Client: The target is a DUF1033 family protein from Bacillota: MAKWNVYLTKGEYEPWWFFEEWETSIQADYSFSEKEQALAKYQELAEELLRNYPNHQTKKDCILAAWNEEEIEYCEDCEDDIQTFHGLILFLDGEVYQPTPEEKETIFKTVLTFA

The starting nanobody, numbered sequentially along its chain, is: QVQLVESGGGPVEAGGSLRLSCAASGRISRRYLIAWFRQAPGKEREFLSVLASRGEPRSIADSVKGRFTMSRDPAKITVYLQMNGLKPEDTAVYYCAAGSLDDMPDYRDSSDYDDWGQGTQVTVSS

Predicted starting complex, target first:
Amino acid sequence: MAKWNVYLTKGEYEPWWFFEEWETSIQADYSFSEKEQALAKYQELAEELLRNYPNHQTKKDCILAAWNEEEIEYCEDCEDDIQTFHGLILFLDGEVYQPTPEEKETIFKTVLTFA
Amino acid sequence: QVQLVESGGGPVEAGGSLRLSCAASGRISRRYLIAWFRQAPGKEREFLSVLASRGEPRSIADSVKGRFTMSRDPAKITVYLQMNGLKPEDTAVYYCAAGSLDDMPDYRDSSDYDDWGQGTQVTVSS
């Protein structure tokens, strides 16, 4: 049976790197057995991120990073400021979902064409 | 620009251990990664491990997981590769490399790293 996960993440790095223990950045995990429900949730959250944050970037067709340049925390150990990134990830059976060409032109168009 | 100097290579008997060091200098941010690669004779460069120059992010290749460990001296920008249980097939030139997340598509791809050390030879005898 298919398992769909829509993750919201928050961390020091964009959501597409998947370093070891990246799962600790997950703030919310929406699980579905039905594709249509997962895509609807993904689109709802994507629109919310795009509305709430002035900076965005998409990688791997459906991984969205959003940030505000003012959301920075000083890291004393690093002697540097840390940019906070908010992420949105869509998984199918534990792997990043790869949209079809038709889905890229419809469901994912806003996220993929947003510069 | 980051300058990198490896040390700690040499001959070692099978089953032995070595600790490689990579001293980095220059302007380094949390956006810079330091990675270990190796190249055996006649082979392509192989990704081994990566660590942020500062902070927690890290990864290690499955082929060496459990035998190799990467670490960092927080007081310096110095990264180490501890190699245990060495086998003759670990014989290679070991390189450290640095690159910016801003400029790379994939941290496992050697072509995405801009700065390289000279390499240090590890030779494992049986």
């Amino acid at each position: 049976m298919a398992k769909w996960n829509v993750y919201l993440t928050k961390g020091e790095y964009e959501p597409w790197w998947f370093f070891e223990e990246w799962e600790t950045s997950i703030q919310a995990d929406y699980s579905f057995s039905e594709k249509e429900q997962a895509l609807a949730k993904y689109q709802e959250l994507a629109e919310e991120l795009l509305r709430n944050y002035p900076n965005h970037q998409t990688k791997k067709d459906c991984i969205l990073a959003a940030w505000n340049e003012e959301e920075i925390e000083y890291c004393e150990d690093c002697e540097d400021d840390i940019q906070t990134f908010h992420g949105l990830i869509l998984f199918l059976d534990g792997e990043v979902y790869q949209p079809t060409p038709e889905e890229k032109e419809t469901i994912f168009k806003t996220v993929l064409t947003f510069a | 620009q980051v300058q990198l100097v490896e040390s700690g290579g040499g001959p070692v008997e099978a089953g032995g251990s070595l600790r490689l060091s990579c001293a980095a200098s220059g302007r380094i941010s949390r956006r810079y990664l330091i990675a270990w690669f190796r190249q055996a004779p006649g082979k392509e460069r192989e990704f081994l491990s990566v660590l942020a120059s500062r902070g927690e992010p890290r990864s290690i290749a499955d082929s060496v997981k459990g035998r190799f460990t990467m670490s960092r001296d927080p007081a310096k920008i110095t990264v180490y590769l501890q190699m245990n249980g060495l086998k003759p097939e670990d014989t290679a030139v070991y390189y450290c490399a640095a690159g910016s997340l801003d400029d790379m598509p994939d941290y496992r791809d050697s072509s995405d790293y801009d700065d390289w050390g000279q390499g240090t030879q590890v030779t494992v005898s049986s």

Consultant: All structures and binding effects here are computed estimates that experiments would have to confirm.

Client: The first variant is R54L, in the binder's CDR2, where the arginine hydrogen-bonds to the backbone of target C78. What happens?

Consultant: It is predicted to bind more tightly and becomes the working design. Leucine gives up the hydrogen bond and rests against C78 instead, while binder M104 loses its packing against target W17. A compact nonpolar side chain probably suits the cysteine better than a long, charged one.

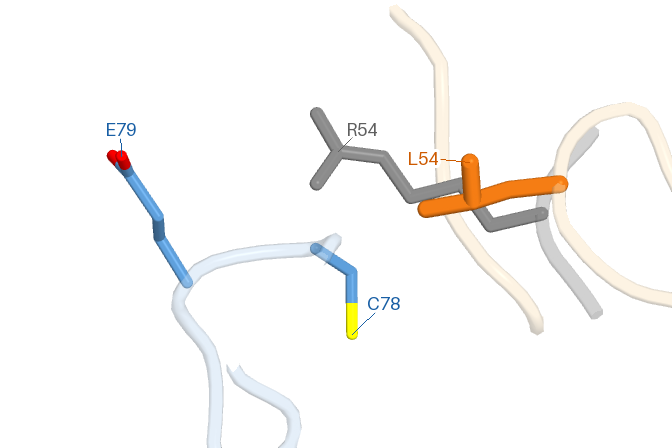
R54L beside target C78 and E79, with the old side chain gray, the new one orange and target residues blue. The close-ups each come from a single predicted structure, whose polar contacts are dashed; the discussion ignores those that don't recur across predictions.

Client: Next is R58S, also in CDR2. The arginine lies against target E20, forming a salt bridge and a backbone-to-backbone hydrogen bond with it.

Consultant: Predicted affinity is essentially unchanged, so the working design keeps R58. Serine retains only the backbone bond. That suggests the side chain adds little, perhaps because a salt bridge barely repays the cost of taking both charges out of water.

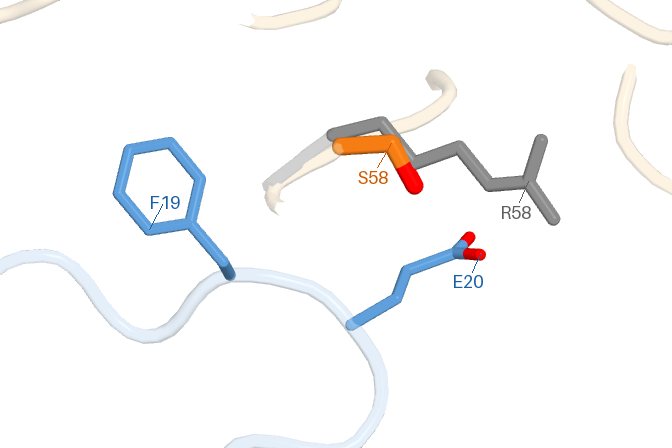
R58S shown with target F19 and E20.

Client: What about M104F in CDR3, where the methionine now only grazes target W17 and K59?

Consultant: Predicted binding is weaker, and methionine stays. Phenylalanine brushes W17 and no longer reaches K59. The rigid ring may fit less easily in this design, but such faint contacts don't really explain the loss.

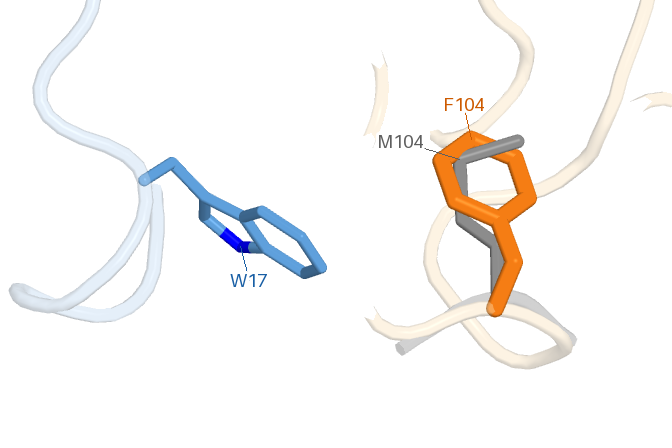
M104F next to target W17.

Client: How does E56D fare? That CDR2 glutamate has no consistent contact with the target.

Consultant: The substitution is computed to be neutral and is not kept. Aspartate finds no lasting partner either, and shortening a side chain that keeps its charge and touches nothing would be expected to matter little.

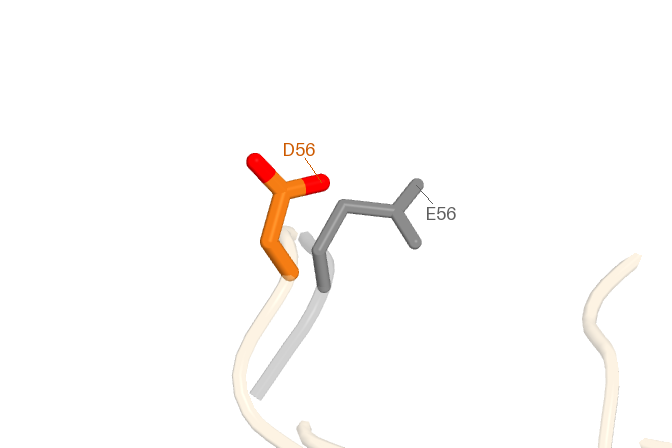
E56D, with no target residue near enough to draw.

Client: Now R30F, in CDR1. The arginine forms a salt bridge with target E12 and sits against C78 and I82, while its backbone hydrogen-bonds to Y13.

Consultant: Predicted affinity holds level, so R30 remains. Phenylalanine lies against target E12, Y13, C78, D80 and I82, and its backbone bonds to D80 instead of Y13. The broader packing plausibly makes up for the lost salt bridge.

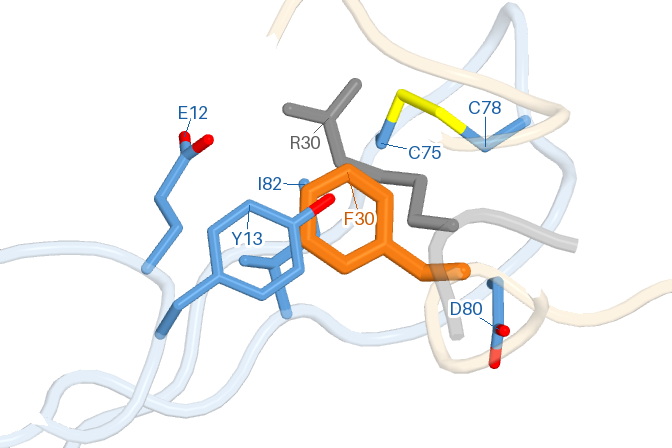
R30F among target E12, Y13, C75, C78, D80 and I82.

Client: And P57A? This CDR2 proline nestles against target Y13 and F19.

Consultant: Predicted affinity rises, and the working design now carries R54L/P57A. Alanine touches the same aromatic pair, while binder R30 loses contact with target C78. The contacts don't account for the gain. Possibly removing proline's ring frees the backbone to settle more comfortably against the target.

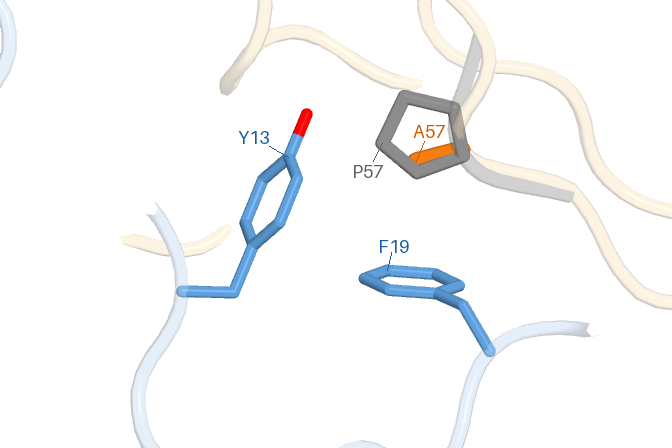
P57A with target Y13 and F19.

Client: Suppose R30F is made on this background. The arginine still has its salt bridge to target E12, its backbone bond to Y13 and its contact with I82.

Consultant: Again predicted binding is about the same, and arginine stays. The ring meets target E12, Y13, C75 and I82, and this time the backbone bond to Y13 survives. The site seems to accept either charge pairing or aromatic packing.

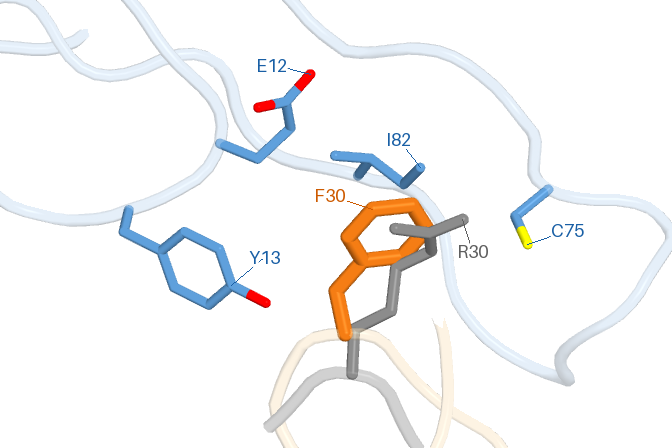
R30F surrounded by target E12, Y13, C75 and I82.

Client: Its CDR1 neighbor forms a salt bridge with target E14. What does R31N do?

Consultant: The variant is predicted to bind far more weakly and is dropped. Asparagine makes no stable contact, and the nanobody shifts on the target. Binder R30 loses its bonds to target E12 and Y13, and binder R58 stops packing against E20. In the new position, R30 hydrogen-bonds to the backbone of target D81, while binder A52 rests on target Y13 and the backbone of binder L54 bonds to that tyrosine.

These new contacts evidently don't compensate. Asparagine is shorter and uncharged, so the likely explanation is that the salt bridge to E14 anchors the whole arrangement.

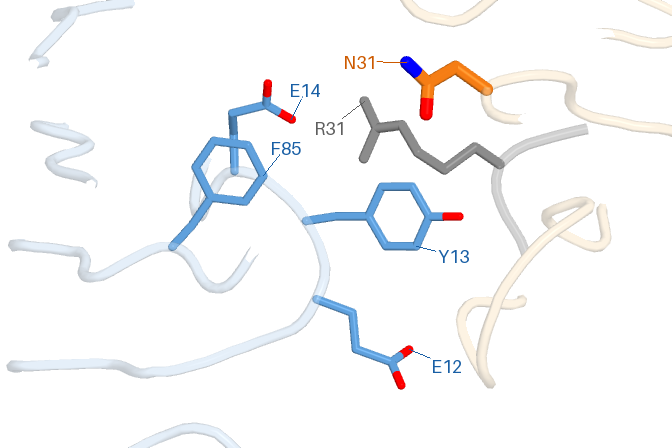
R31N shown with target E12, Y13, E14 and F85.

Client: What about R58S in the current working design? Here the arginine lies against target E20 and shares the backbone bond, without a salt bridge.

Consultant: Predicted affinity hardly moves, and R58 is retained. Serine loses the packing but preserves the backbone bond, which again appears to be the useful part.

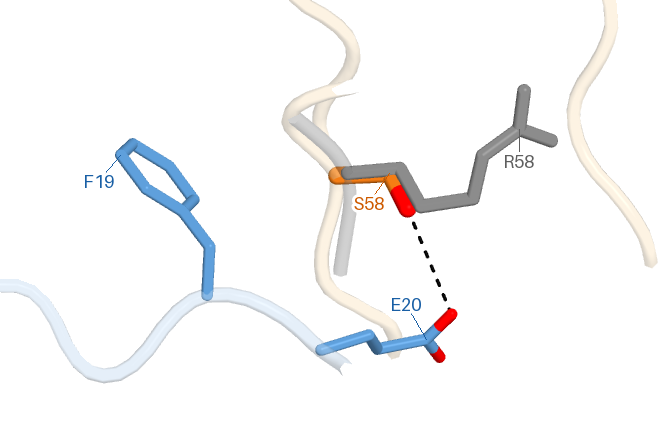
R58S near target F19 and E20.

Client: Then Y107F, in CDR3. The tyrosine sits against target W17 and F19 and hydrogen-bonds to the backbone of W17.

Consultant: There is no appreciable change in predicted binding, so tyrosine stays. Phenylalanine lacks the hydroxyl and loses the hydrogen bond, but still packs against both aromatic residues. The ring probably supplies most of this position's contribution.

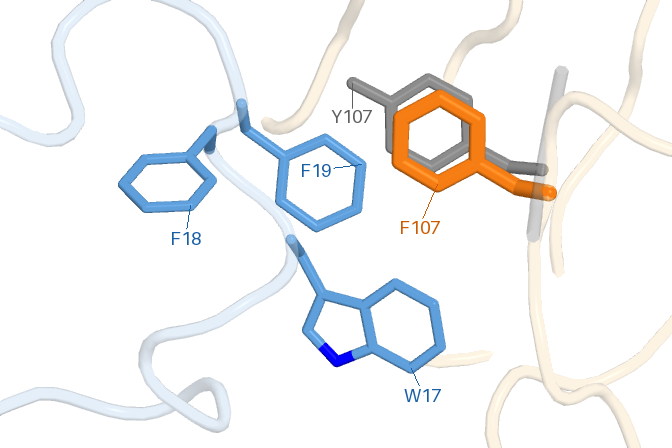
Y107F alongside target W17, F18 and F19.

Client: How does M104F behave with A57 present? The methionine now just skims target W17.

Consultant: This time it is computed to be neutral, and it is not adopted. Phenylalanine packs against W17, and its backbone hydrogen-bonds to target K59. The same substitution was unfavorable before P57A, so the ring's fit may depend on how the rest of the binder sits.

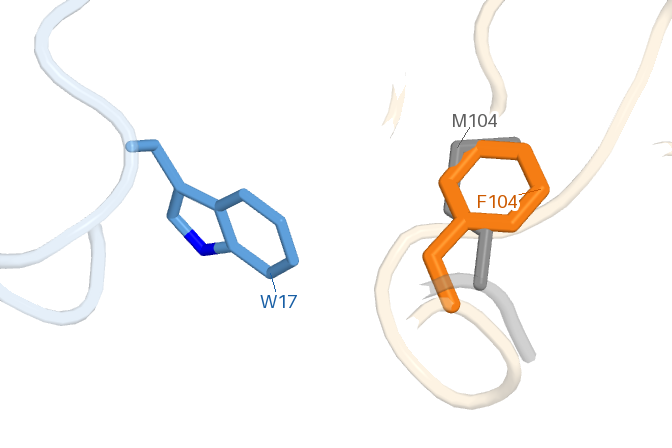
M104F beside target W17.

Client: R58E reverses the charge of the residue that lies against target E20 and shares its backbone bond. What follows?

Consultant: Predicted affinity is much the same, leaving the working design as it is. Glutamate keeps both contacts, and binder K65 gains a salt bridge with E20. That may offset any repulsion between the glutamates, though serine's results already suggest this side chain matters little.

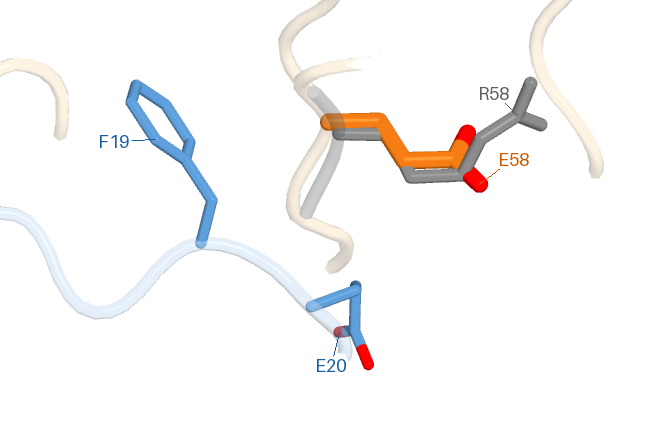
R58E with target F19 and E20.

Client: What comes of R108A? This CDR3 arginine makes only glancing contact with target W17 and F18.

Consultant: The variant is predicted to bind about equally well and is set aside. Alanine has no persistent contact, so the arginine's light touch was probably contributing little.

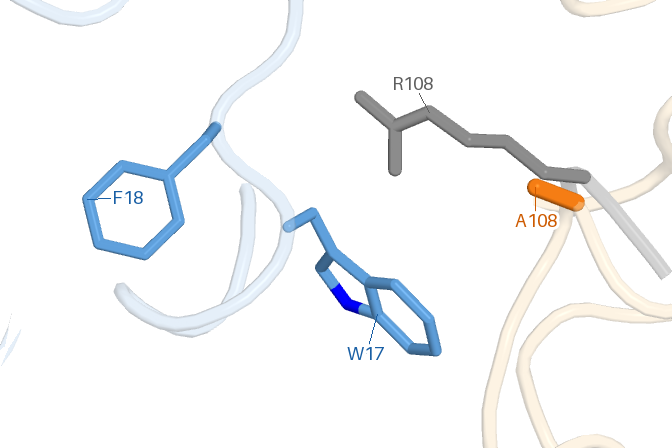
R108A near target W17 and F18.

Client: And P105V, at a CDR3 proline that brushes target W17 and K59?

Consultant: Predicted binding is comparable, and proline remains. Valine grazes the same residues. It is similar in size and also nonpolar, and the loop apparently doesn't depend on proline's rigidity here.

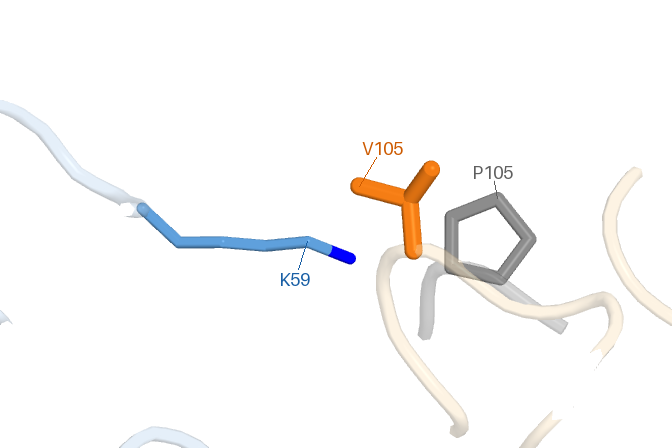
P105V shown with target K59.

Client: R58Q puts a neutral amide in place of the arginine that rests on target E20 and bonds to it through the backbone. Does that matter?

Consultant: Predicted affinity stays about level, and R58 stays too. Glutamine preserves the packing and the backbone bond. Positive, negative and neutral side chains all perform alike, as expected if the main chain does the work.

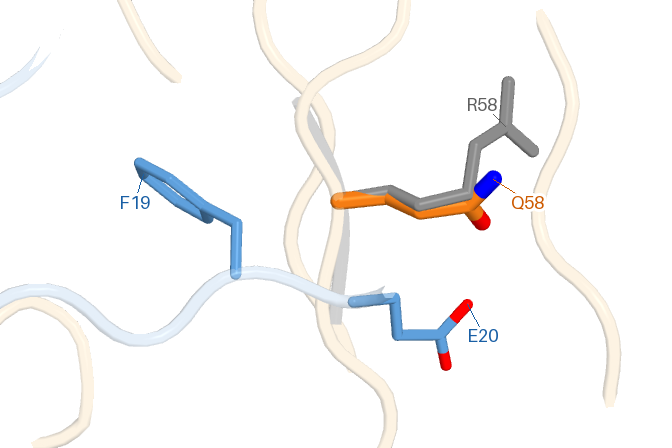
R58Q next to target F19 and E20.

Client: What about M104A, shortening the CDR3 methionine that skims target W17?

Consultant: Predicted affinity falls sharply, and the substitution is rejected. Alanine still grazes W17, so the contacts don't explain the drop. Methionine's bulk may support the shape of CDR3, which phenylalanine could partly reproduce and alanine could not.

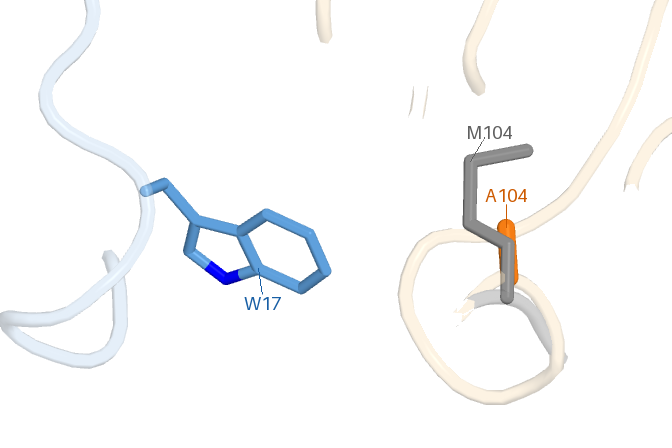
M104A with target W17.

Client: Which design comes out best overall?

Consultant: The one carrying R54L/P57A. It has a confidently modelled interface and is predicted to bind far more tightly than the starting nanobody. Its sequence is: QVQLVESGGGPVEAGGSLRLSCAASGRISRRYLIAWFRQAPGKEREFLSVLASLGEARSIADSVKGRFTMSRDPAKITVYLQMNGLKPEDTAVYYCAAGSLDDMPDYRDSSDYDDWGQGTQVTVSS

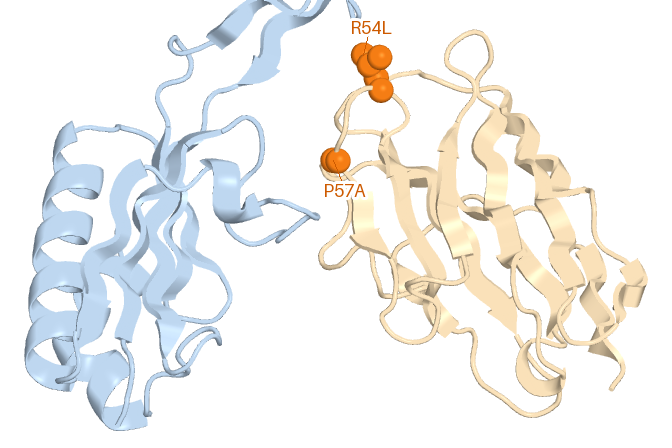
The final complex, with the target pale blue, the binder pale orange and the side chains that differ from the start as orange spheres.

Client: So what does this target want from a binder?

Consultant: The predictions favor a positive charge facing target E14, supplied by binder R31, together with nonpolar cover for the target's loops. Leucine is preferred to arginine at binder position 54, against target C78, and alanine to proline at 57, against target Y13 and F19. Binder L101 lies against target Y13, W17 and F19, though it was never varied. An aromatic ring at 107, either tyrosine or phenylalanine, covers W17 and F19.

Binder position 30 accepts arginine or phenylalanine near target E12 and I82. Position 58 holds its backbone bond to target E20 with every side chain tried, and the substitutions at 56, 105 and 108 make little difference.

The predictions argue most strongly against replacing R31 with a short neutral residue such as asparagine, and against trimming M104 to alanine. Methionine is the safest choice at 104 despite its faint contact, since phenylalanine there is at best neutral.